Target, a bacterial DUF2442 domain-containing protein: MVRVRSVEIEPNFHLRLTFTNGETRCFDMRPYLDLPVFRRLRDPAFFALAHVEYGTVVWPGAIDIAPETLYERSMAVVRTETSHHA

Starting binder, a nanobody (VHH): QVQLVESGGGLVQAGGSLRLACIASGRIPSNTLMAWFRQAPGKEREFVAAIGWSKDTTYYGESVKGRFTISRDNAKNTVYLQMNRLKPEDTAVYFCAALQRGTEDDNGDPRNSFWGQGTQVTVSS

Computed backbone of the complex, before any changes:
Amino acid sequence: MVRVRSVEIEPNFHLRLTFTNGETRCFDMRPYLDLPVFRRLRDPAFFALAHVEYGTVVWPGAIDIAPETLYERSMAVVRTETSHHA
Amino acid sequence: QVQLVESGGGLVQAGGSLRLACIASGRIPSNTLMAWFRQAPGKEREFVAAIGWSKDTTYYGESVKGRFTISRDNAKNTVYLQMNRLKPEDTAVYFCAALQRGTEDDNGDPRNSFWGQGTQVTVSS
């Protein structure tokens, strides 16, 4: 089973994830923000509180998302480094 | 493991100021987000402010934006919360948290969030 190793916050409610299998993937959270459990994540400051626990992405208040969803619904990123300032 | 101890709470009149400190013992990984939360009796824990441990990026809850300022001093392993123009609604126990955005590959510890025991702030009208 693939698990999340690290998470970074990207613009427009995107998560940059590394997985235990060595892959880096980008996950768009926007399709999920209308679900009641995720409604608090619409606040960008609260969304930024994403961290890793138990092999997945978690937010305070026991808000989490299944690692299988994060892996299966994300897009692979081949080169994750940028040489430019944001 | 990191342990967090808050200080600086107390009783203050509305309109006043307080400065909270959160001192960490142990190593804080560079990708950690340090945060303040608060909880009033009978209410859910509320996000107050956060700052990156290695980046100057800050985040604020809407109810405190413009009145509270979060800062850090990495050399002292400390995060501060400057609270200005305090209102009775700010009365709560304030908690410091370390939210780690990654885990060591070989570490067996499943927990990546660590919390202090809290400090009471009381704002009288």
């Amino acid at each position: 089973m693939v698990r999340v190793r690290s998470v970074e916050i990207e613009p427009n409610f995107h998560l940059r994830l590394t997985f235990t299998n060595g892959e880096t993937r980008c996950f768009d959270m926007r399709p999920y923000l209308d679900l009641p459990v995720f409604r608090r994540l619409r606040d960008p400051a609260f969304f930024a509180l994403a961290h890793v626990e138990y092999g997945t992405v978690v937010w305070p208040g026991a808000i989490d998302i299944a690692p299988e969803t994060l892996y299966e619904r994300s897009m692979a990123v081949v080169r994750t480094e940028t040489s430019h300032h944001a | 493991q990191v342990q967090l101890v808050e200080s600086g709470g107390g009783l203050v009149q509305a309109g006043g100021s307080l400065r909270l400190a959160c001192i960490a013992s142990g190593r804080i990984p560079s990708n950690t987000l340090m945060a303040w939360f608060r909880q009033a009796p009978g209410k859910e824990r509320e996000f107050v402010a956060a700052i990156g441990w290695s980046k100057d990026t800050t985040y604020y809850g809407e109810s405190v934006k413009g009145r509270f300022t979060i800062s850090r001093d990495n050399a002292k392993n400390t995060v501060y919360l400057q609270m200005n123009r305090l209102k009775p609604e700010d009365t709560a126990v304030y908690f410091c948290a370390a939210l780690q955005r990654g885990t060591e590959d070989d570490n067996g510890d499943p927990r990546n969030s660590f919390w202090g025991q809290g400090t009471q702030v009381t704002v009288s009208s």

The site combined the target's strand residues R5, V7 and H51 to E53, the loop residues Y54 and P60, and a helical patch of A45, F46, A48 and L49. The binder's CDR3 made backbone hydrogen bonds along the strands, while its L33, F37, F47 and Y59 covered the helical patch. Numbering is sequential along each chain and follows no antibody scheme.

All structures and binding outcomes here were computed, not measured. Each candidate was compared with the parent, meaning the best design up to that point.

## Candidate 1: T103I

Relative to the parent, T103I was predicted to favor complex formation. The binder's T103, in CDR3, lay against target R5 and shared a backbone hydrogen bond with it. Isoleucine kept both interactions and also reached target V52. It is branched like threonine but larger and nonpolar, so the gain probably came from extra hydrophobic contact. This became the parent.

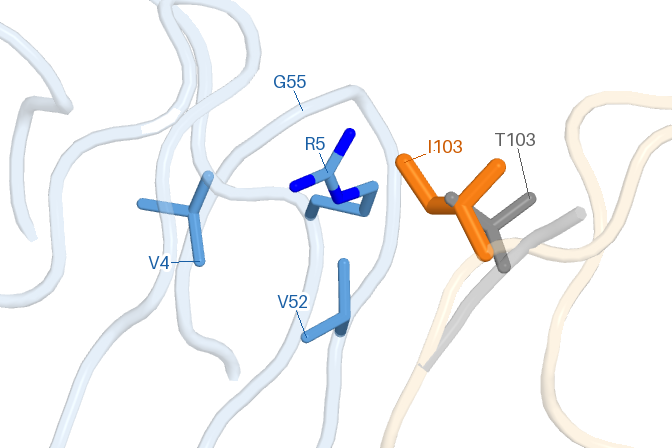
T103I near target R5 and V52, with the old side chain gray, the new one orange and target residues blue. Here and below, any dashes link polar atoms that lie close in one sampled model; the text goes by what most predictions agree on, which may be fewer bonds.

## Candidate 2: L99P

The predicted binding outlook for L99P was strongly negative. The binder's L99 had rested against target H51, and with proline the complex could not be modelled reliably. Proline has no backbone NH and restricts the chain, so it may have distorted CDR3 just before Q100 and R101, which pair with the target's backbone.

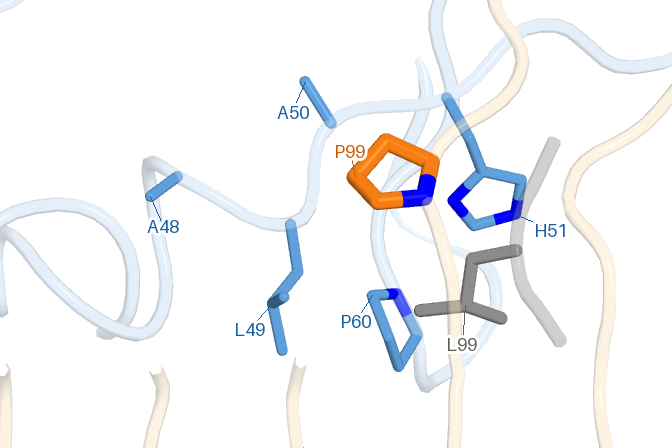
L99P with target L49, H51 and P60 among the surrounding residues.

## Candidate 3: L99F/S113D

The L99F/S113D mutations sharply reduced predicted affinity. The binder's F99 kept the contact with target H51 and added P60. Its S113, however, had hydrogen bonded to target E53 through both backbone and side chain, and aspartate replaced those bonds with a negative charge beside another. Repulsion was a plausible cause, although neither mutation was tested alone.

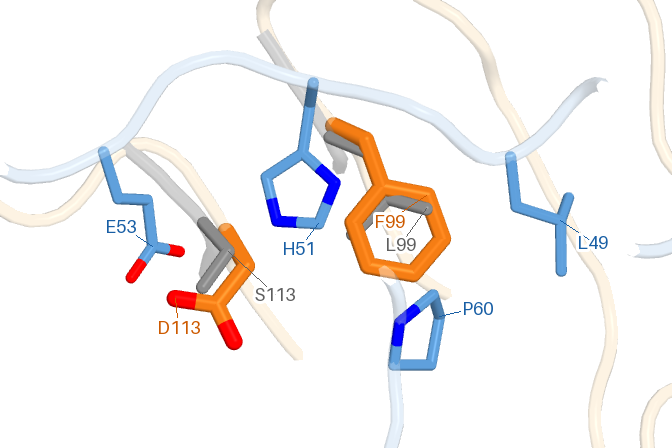
L99F/S113D with target L49, H51, E53 and P60.

## Candidate 4: Q100N

Against this target, Q100N made for an essentially unchanged binder in the prediction. The binder's Q100 held target V52 through a backbone-to-backbone hydrogen bond, which the shorter asparagine made too. The parent was kept.

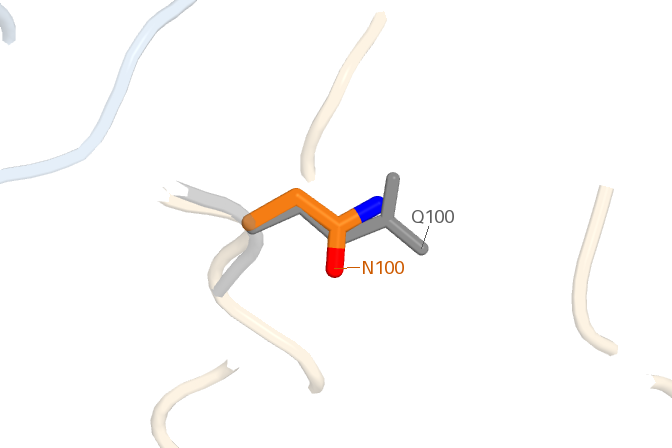
Q100N, with no target residue close enough to draw.

## Candidate 5: P29F/Q100Y

With P29F/Q100Y, binding was expected to fall far below the parent's. Binder position 29, in CDR1, had no consistent target contact before or after, and Y100 retained the backbone bond to target V52. Further along CDR3, though, N112 lost its hydrogen bonds to target V52 and E53. Either new aromatic ring might have shifted the loops indirectly.

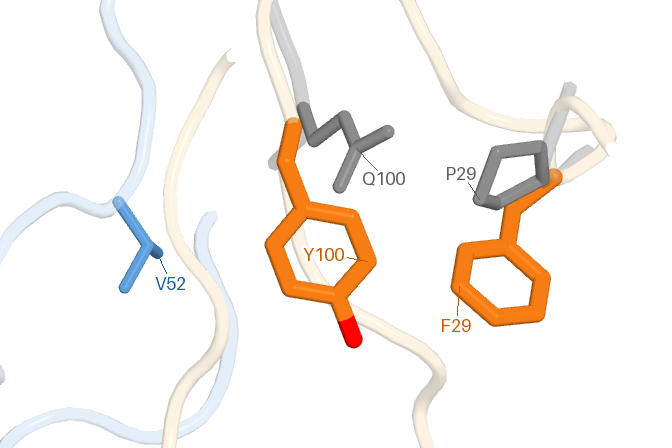
P29F/Q100Y with target V52.

## Candidate 6: G102E

G102E appeared to favor complex formation in the model. The binder's G102 had only grazed target R5, S6 and V52, whereas glutamate settled against S6. No salt bridge to R5 was seen, so the benefit may have come from adding side-chain contact where glycine offered none. The new parent carried T103I/G102E.

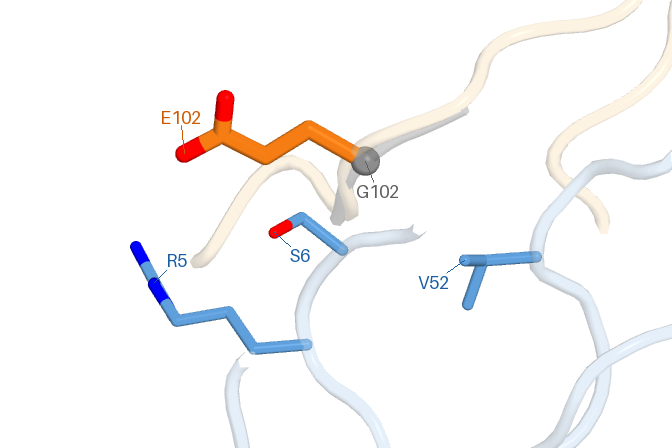
G102E with target R5, S6 and V52.

## Candidate 7: I103W/R111Y

For I103W/R111Y, the computed outlook was very poor. The binder's I103 had fitted against target R5 and V52, while R111 only brushed E53. The variant gave no trustworthy pose, so its contacts could not be read. Tryptophan may have been too bulky for the space isoleucine filled, but R111Y could also have contributed.

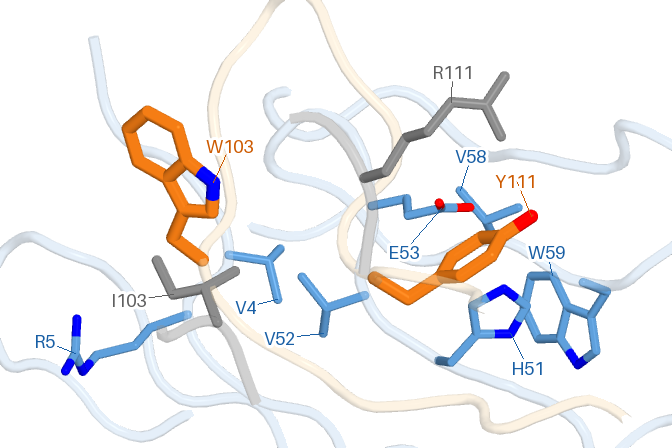
I103W/R111Y laid onto the parent's pose, with target residues including R5, V52 and E53.

## Candidate 8: Y59R

The Y59R mutation greatly lowered predicted affinity. The binder's Y59, in CDR2, had covered A45 and A48 on the target's helical patch, and with arginine no dependable complex emerged. A flat ring suits those small nonpolar side chains, and a flexible, charged replacement presumably covered them poorly.

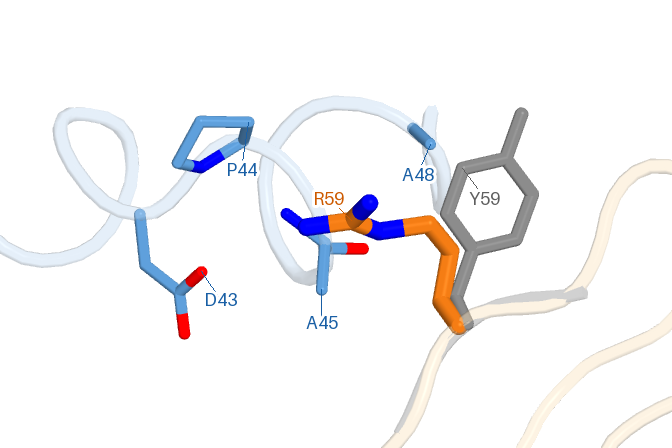
Y59R laid onto the parent's pose, with target D43, P44, A45 and A48.

## Candidate 9: D105V

D105V made for a binder modelled as about equal to the parent. The binder's D105 had formed a salt bridge with target R5, while valine made no lasting contact. Nearby, I103 traded its packing against R5 for an added backbone hydrogen bond to it. The salt bridge therefore seemed dispensable, but the mutation was not kept.

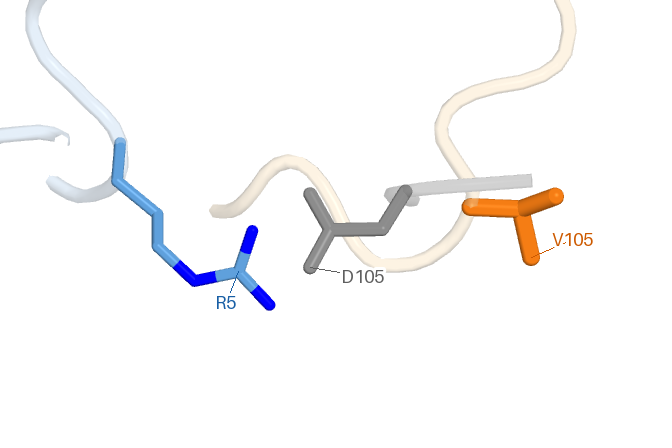
D105V with target R5.

## Candidate 10: R101K/S113G

Once R101K/S113G was introduced, binding was expected to drop steeply. The binder's K101 preserved arginine's hydrogen bonds to the backbone of target V7, A48 and A50, but lost its packing against V7 and H51. G113 kept its backbone bond to target E53 but lacked serine's side-chain bond, and the binder's N112 also lost its hold on E53. Losing arginine's broad guanidinium group, the serine hydroxyl or both could explain the result.

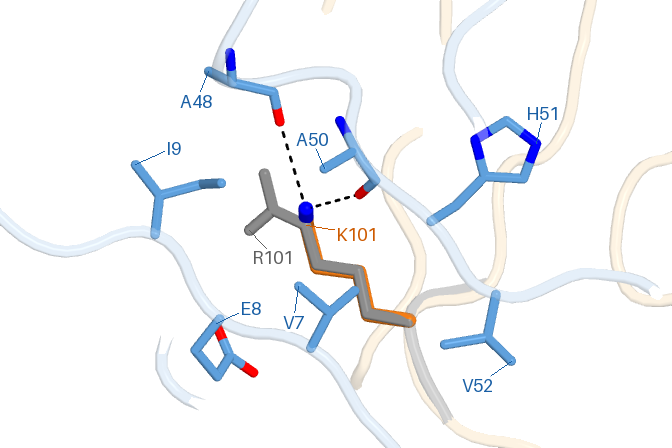
R101K, from the R101K/S113G pair, with target residues including V7, A48, A50 and H51.

## Candidate 11: G52V

In the prediction, G52V seemed to leave complex formation unaffected. This is the binder's position 52, in CDR2, and neither residue there engaged the target consistently. The binder's R101 gained a salt bridge with target E8 and lost contact with H51, with no apparent net benefit. The parent stayed.

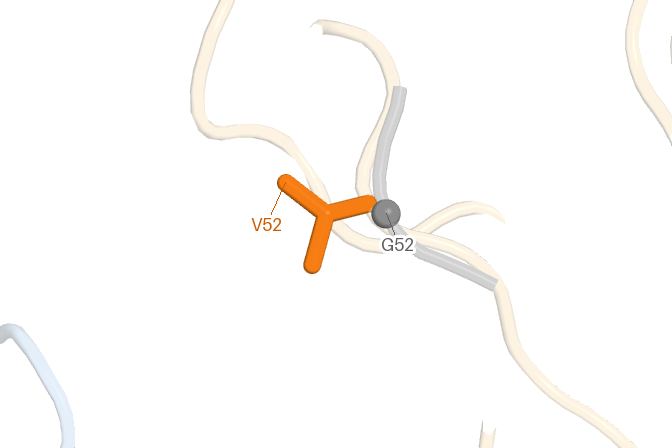
Binder G52V, with no target residue within drawing range.

## Candidate 12: Q100N

The predicted outlook for Q100N, now on the T103I/G102E parent, was neutral. The backbone bond to target V52 again survived, suggesting that the length of this amide side chain mattered little.

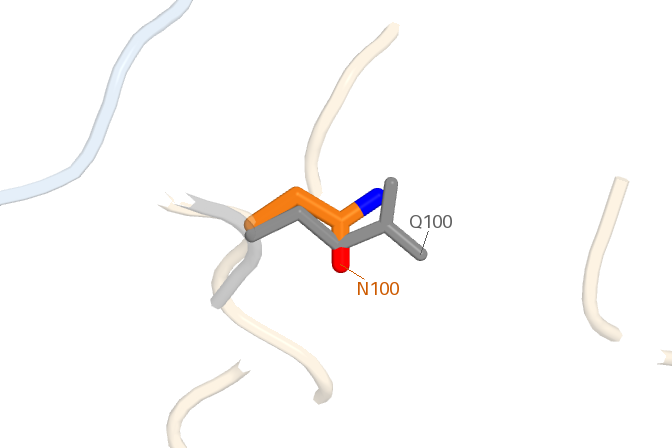
Q100N, with no target residue near enough to show.

## Candidate 13: P110T

P110T was about neutral for predicted affinity. The binder's P110, in CDR3, had leaned on target Y54 and shared a backbone hydrogen bond with it. Threonine kept the bond and gave up the packing, so the proline ring appeared unnecessary. The parent was unchanged.

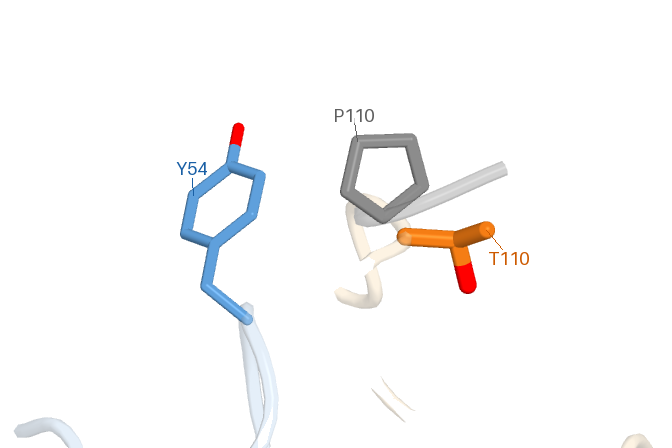
P110T with target Y54.

## Candidate 14: Q100N/D105G

Q100N/D105G gave a binder computed to be level with the parent. The binder's N100 still bonded to target V52, and G105 replaced the salt bridge to target R5 with a backbone hydrogen bond. As with D105V, losing the charge had no evident cost. Neither mutation was carried forward.

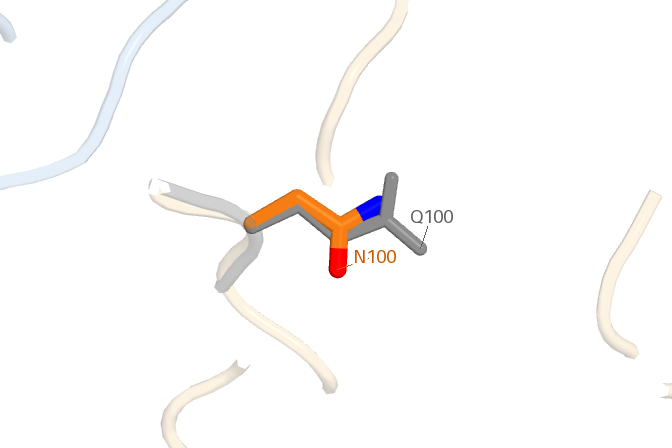
Q100N, from the Q100N/D105G pair, with no target residue close enough to draw.

## Candidate 15: P110V

With P110V, binding was expected to stay about where the parent had it. The binder's valine only skimmed target E53 and Y54, losing both proline's packing and its backbone bond to Y54. Even that bond thus seemed inessential in this parent, which was retained.

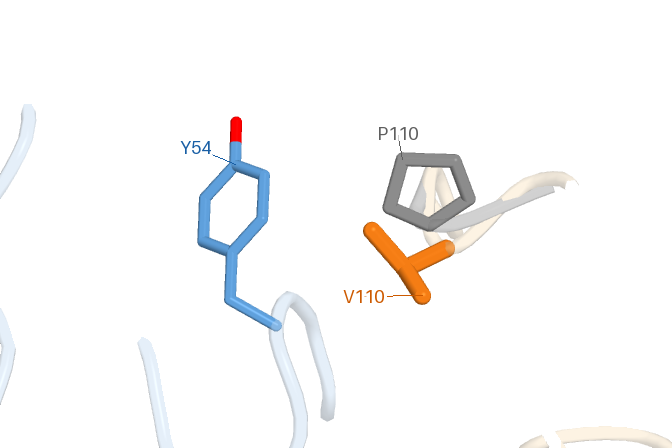
P110V with target Y54.

## Candidate 16: G108V/P110T

Relative to the parent, G108V/P110T was predicted to favor complex formation. The binder's G108 had made no stable contact, but valine nestled against target R3, T20 and G55 and formed a backbone hydrogen bond with G55. T110 kept the bond to target Y54. The binder's I103 and D105 gained backbone hydrogen bonds to target R5, and I103 shifted its packing from R5 to E53.

Since P110T alone had been neutral on this parent, G108V probably drove the gain by anchoring a loose part of CDR3, though it may have needed T110. Both were kept.

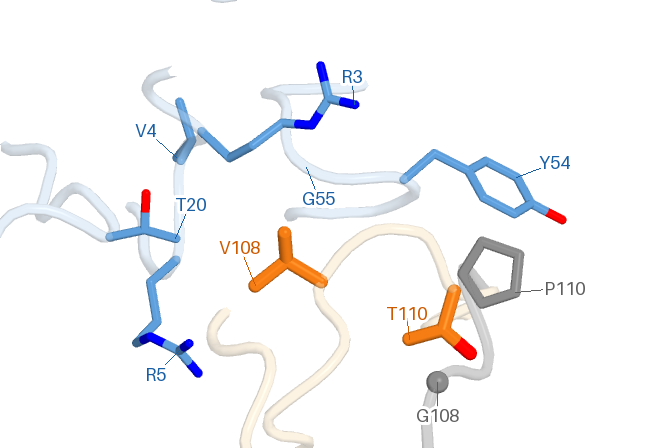
G108V/P110T with the old binder laid onto the new pose, near target R3, T20, Y54 and G55.

## The resulting design

The best design carried G102E/T103I/G108V/P110T: QVQLVESGGGLVQAGGSLRLACIASGRIPSNTLMAWFRQAPGKEREFVAAIGWSKDTTYYGESVKGRFTISRDNAKNTVYLQMNRLKPEDTAVYFCAALQREIEDDNVDTRNSFWGQGTQVTVSS

It was predicted to bind far better than the start, with a confidently modelled interface. In that model, the binder's D109 also formed a salt bridge with target R3, and R111 lay against Y54.

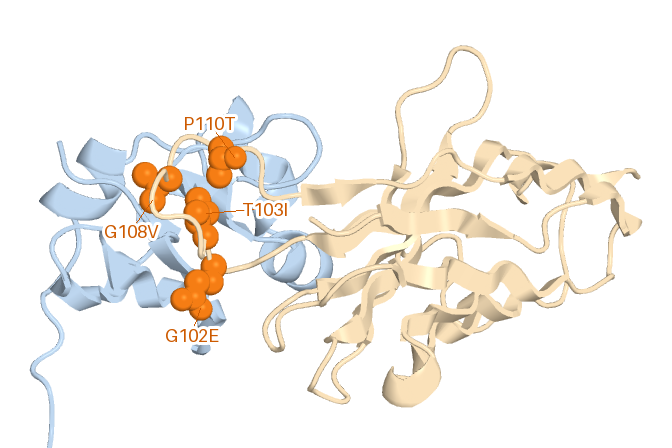
The final complex, with the target pale blue, the binder pale orange and the mutated side chains as orange spheres.

## What this target wants

The predictions favored a CDR3 whose backbone pairs with target R5, V7, V52 and G55, supported by well-fitting side chains. On the binder, that meant isoleucine at 103 against target V52, glutamate at 102 against S6, and probably valine at 108 against R3, T20 and G55. They also favored keeping L99 beside target H51 and aromatic Y59 over A45 and A48, while the untested L33, F37 and F47 covered L49. Binder R101 and the polar N112 and S113 near target E53 looked worth preserving, although that evidence came from paired mutations.

Binder positions 52, 105 and 110 tolerated the replacements tried, as did 100 with asparagine. The predictions argued against proline at 99 and arginine at 59. Less certainly, they argued against an acid facing target E53, tryptophan at binder 103, and aromatics introduced together at 29 and 100.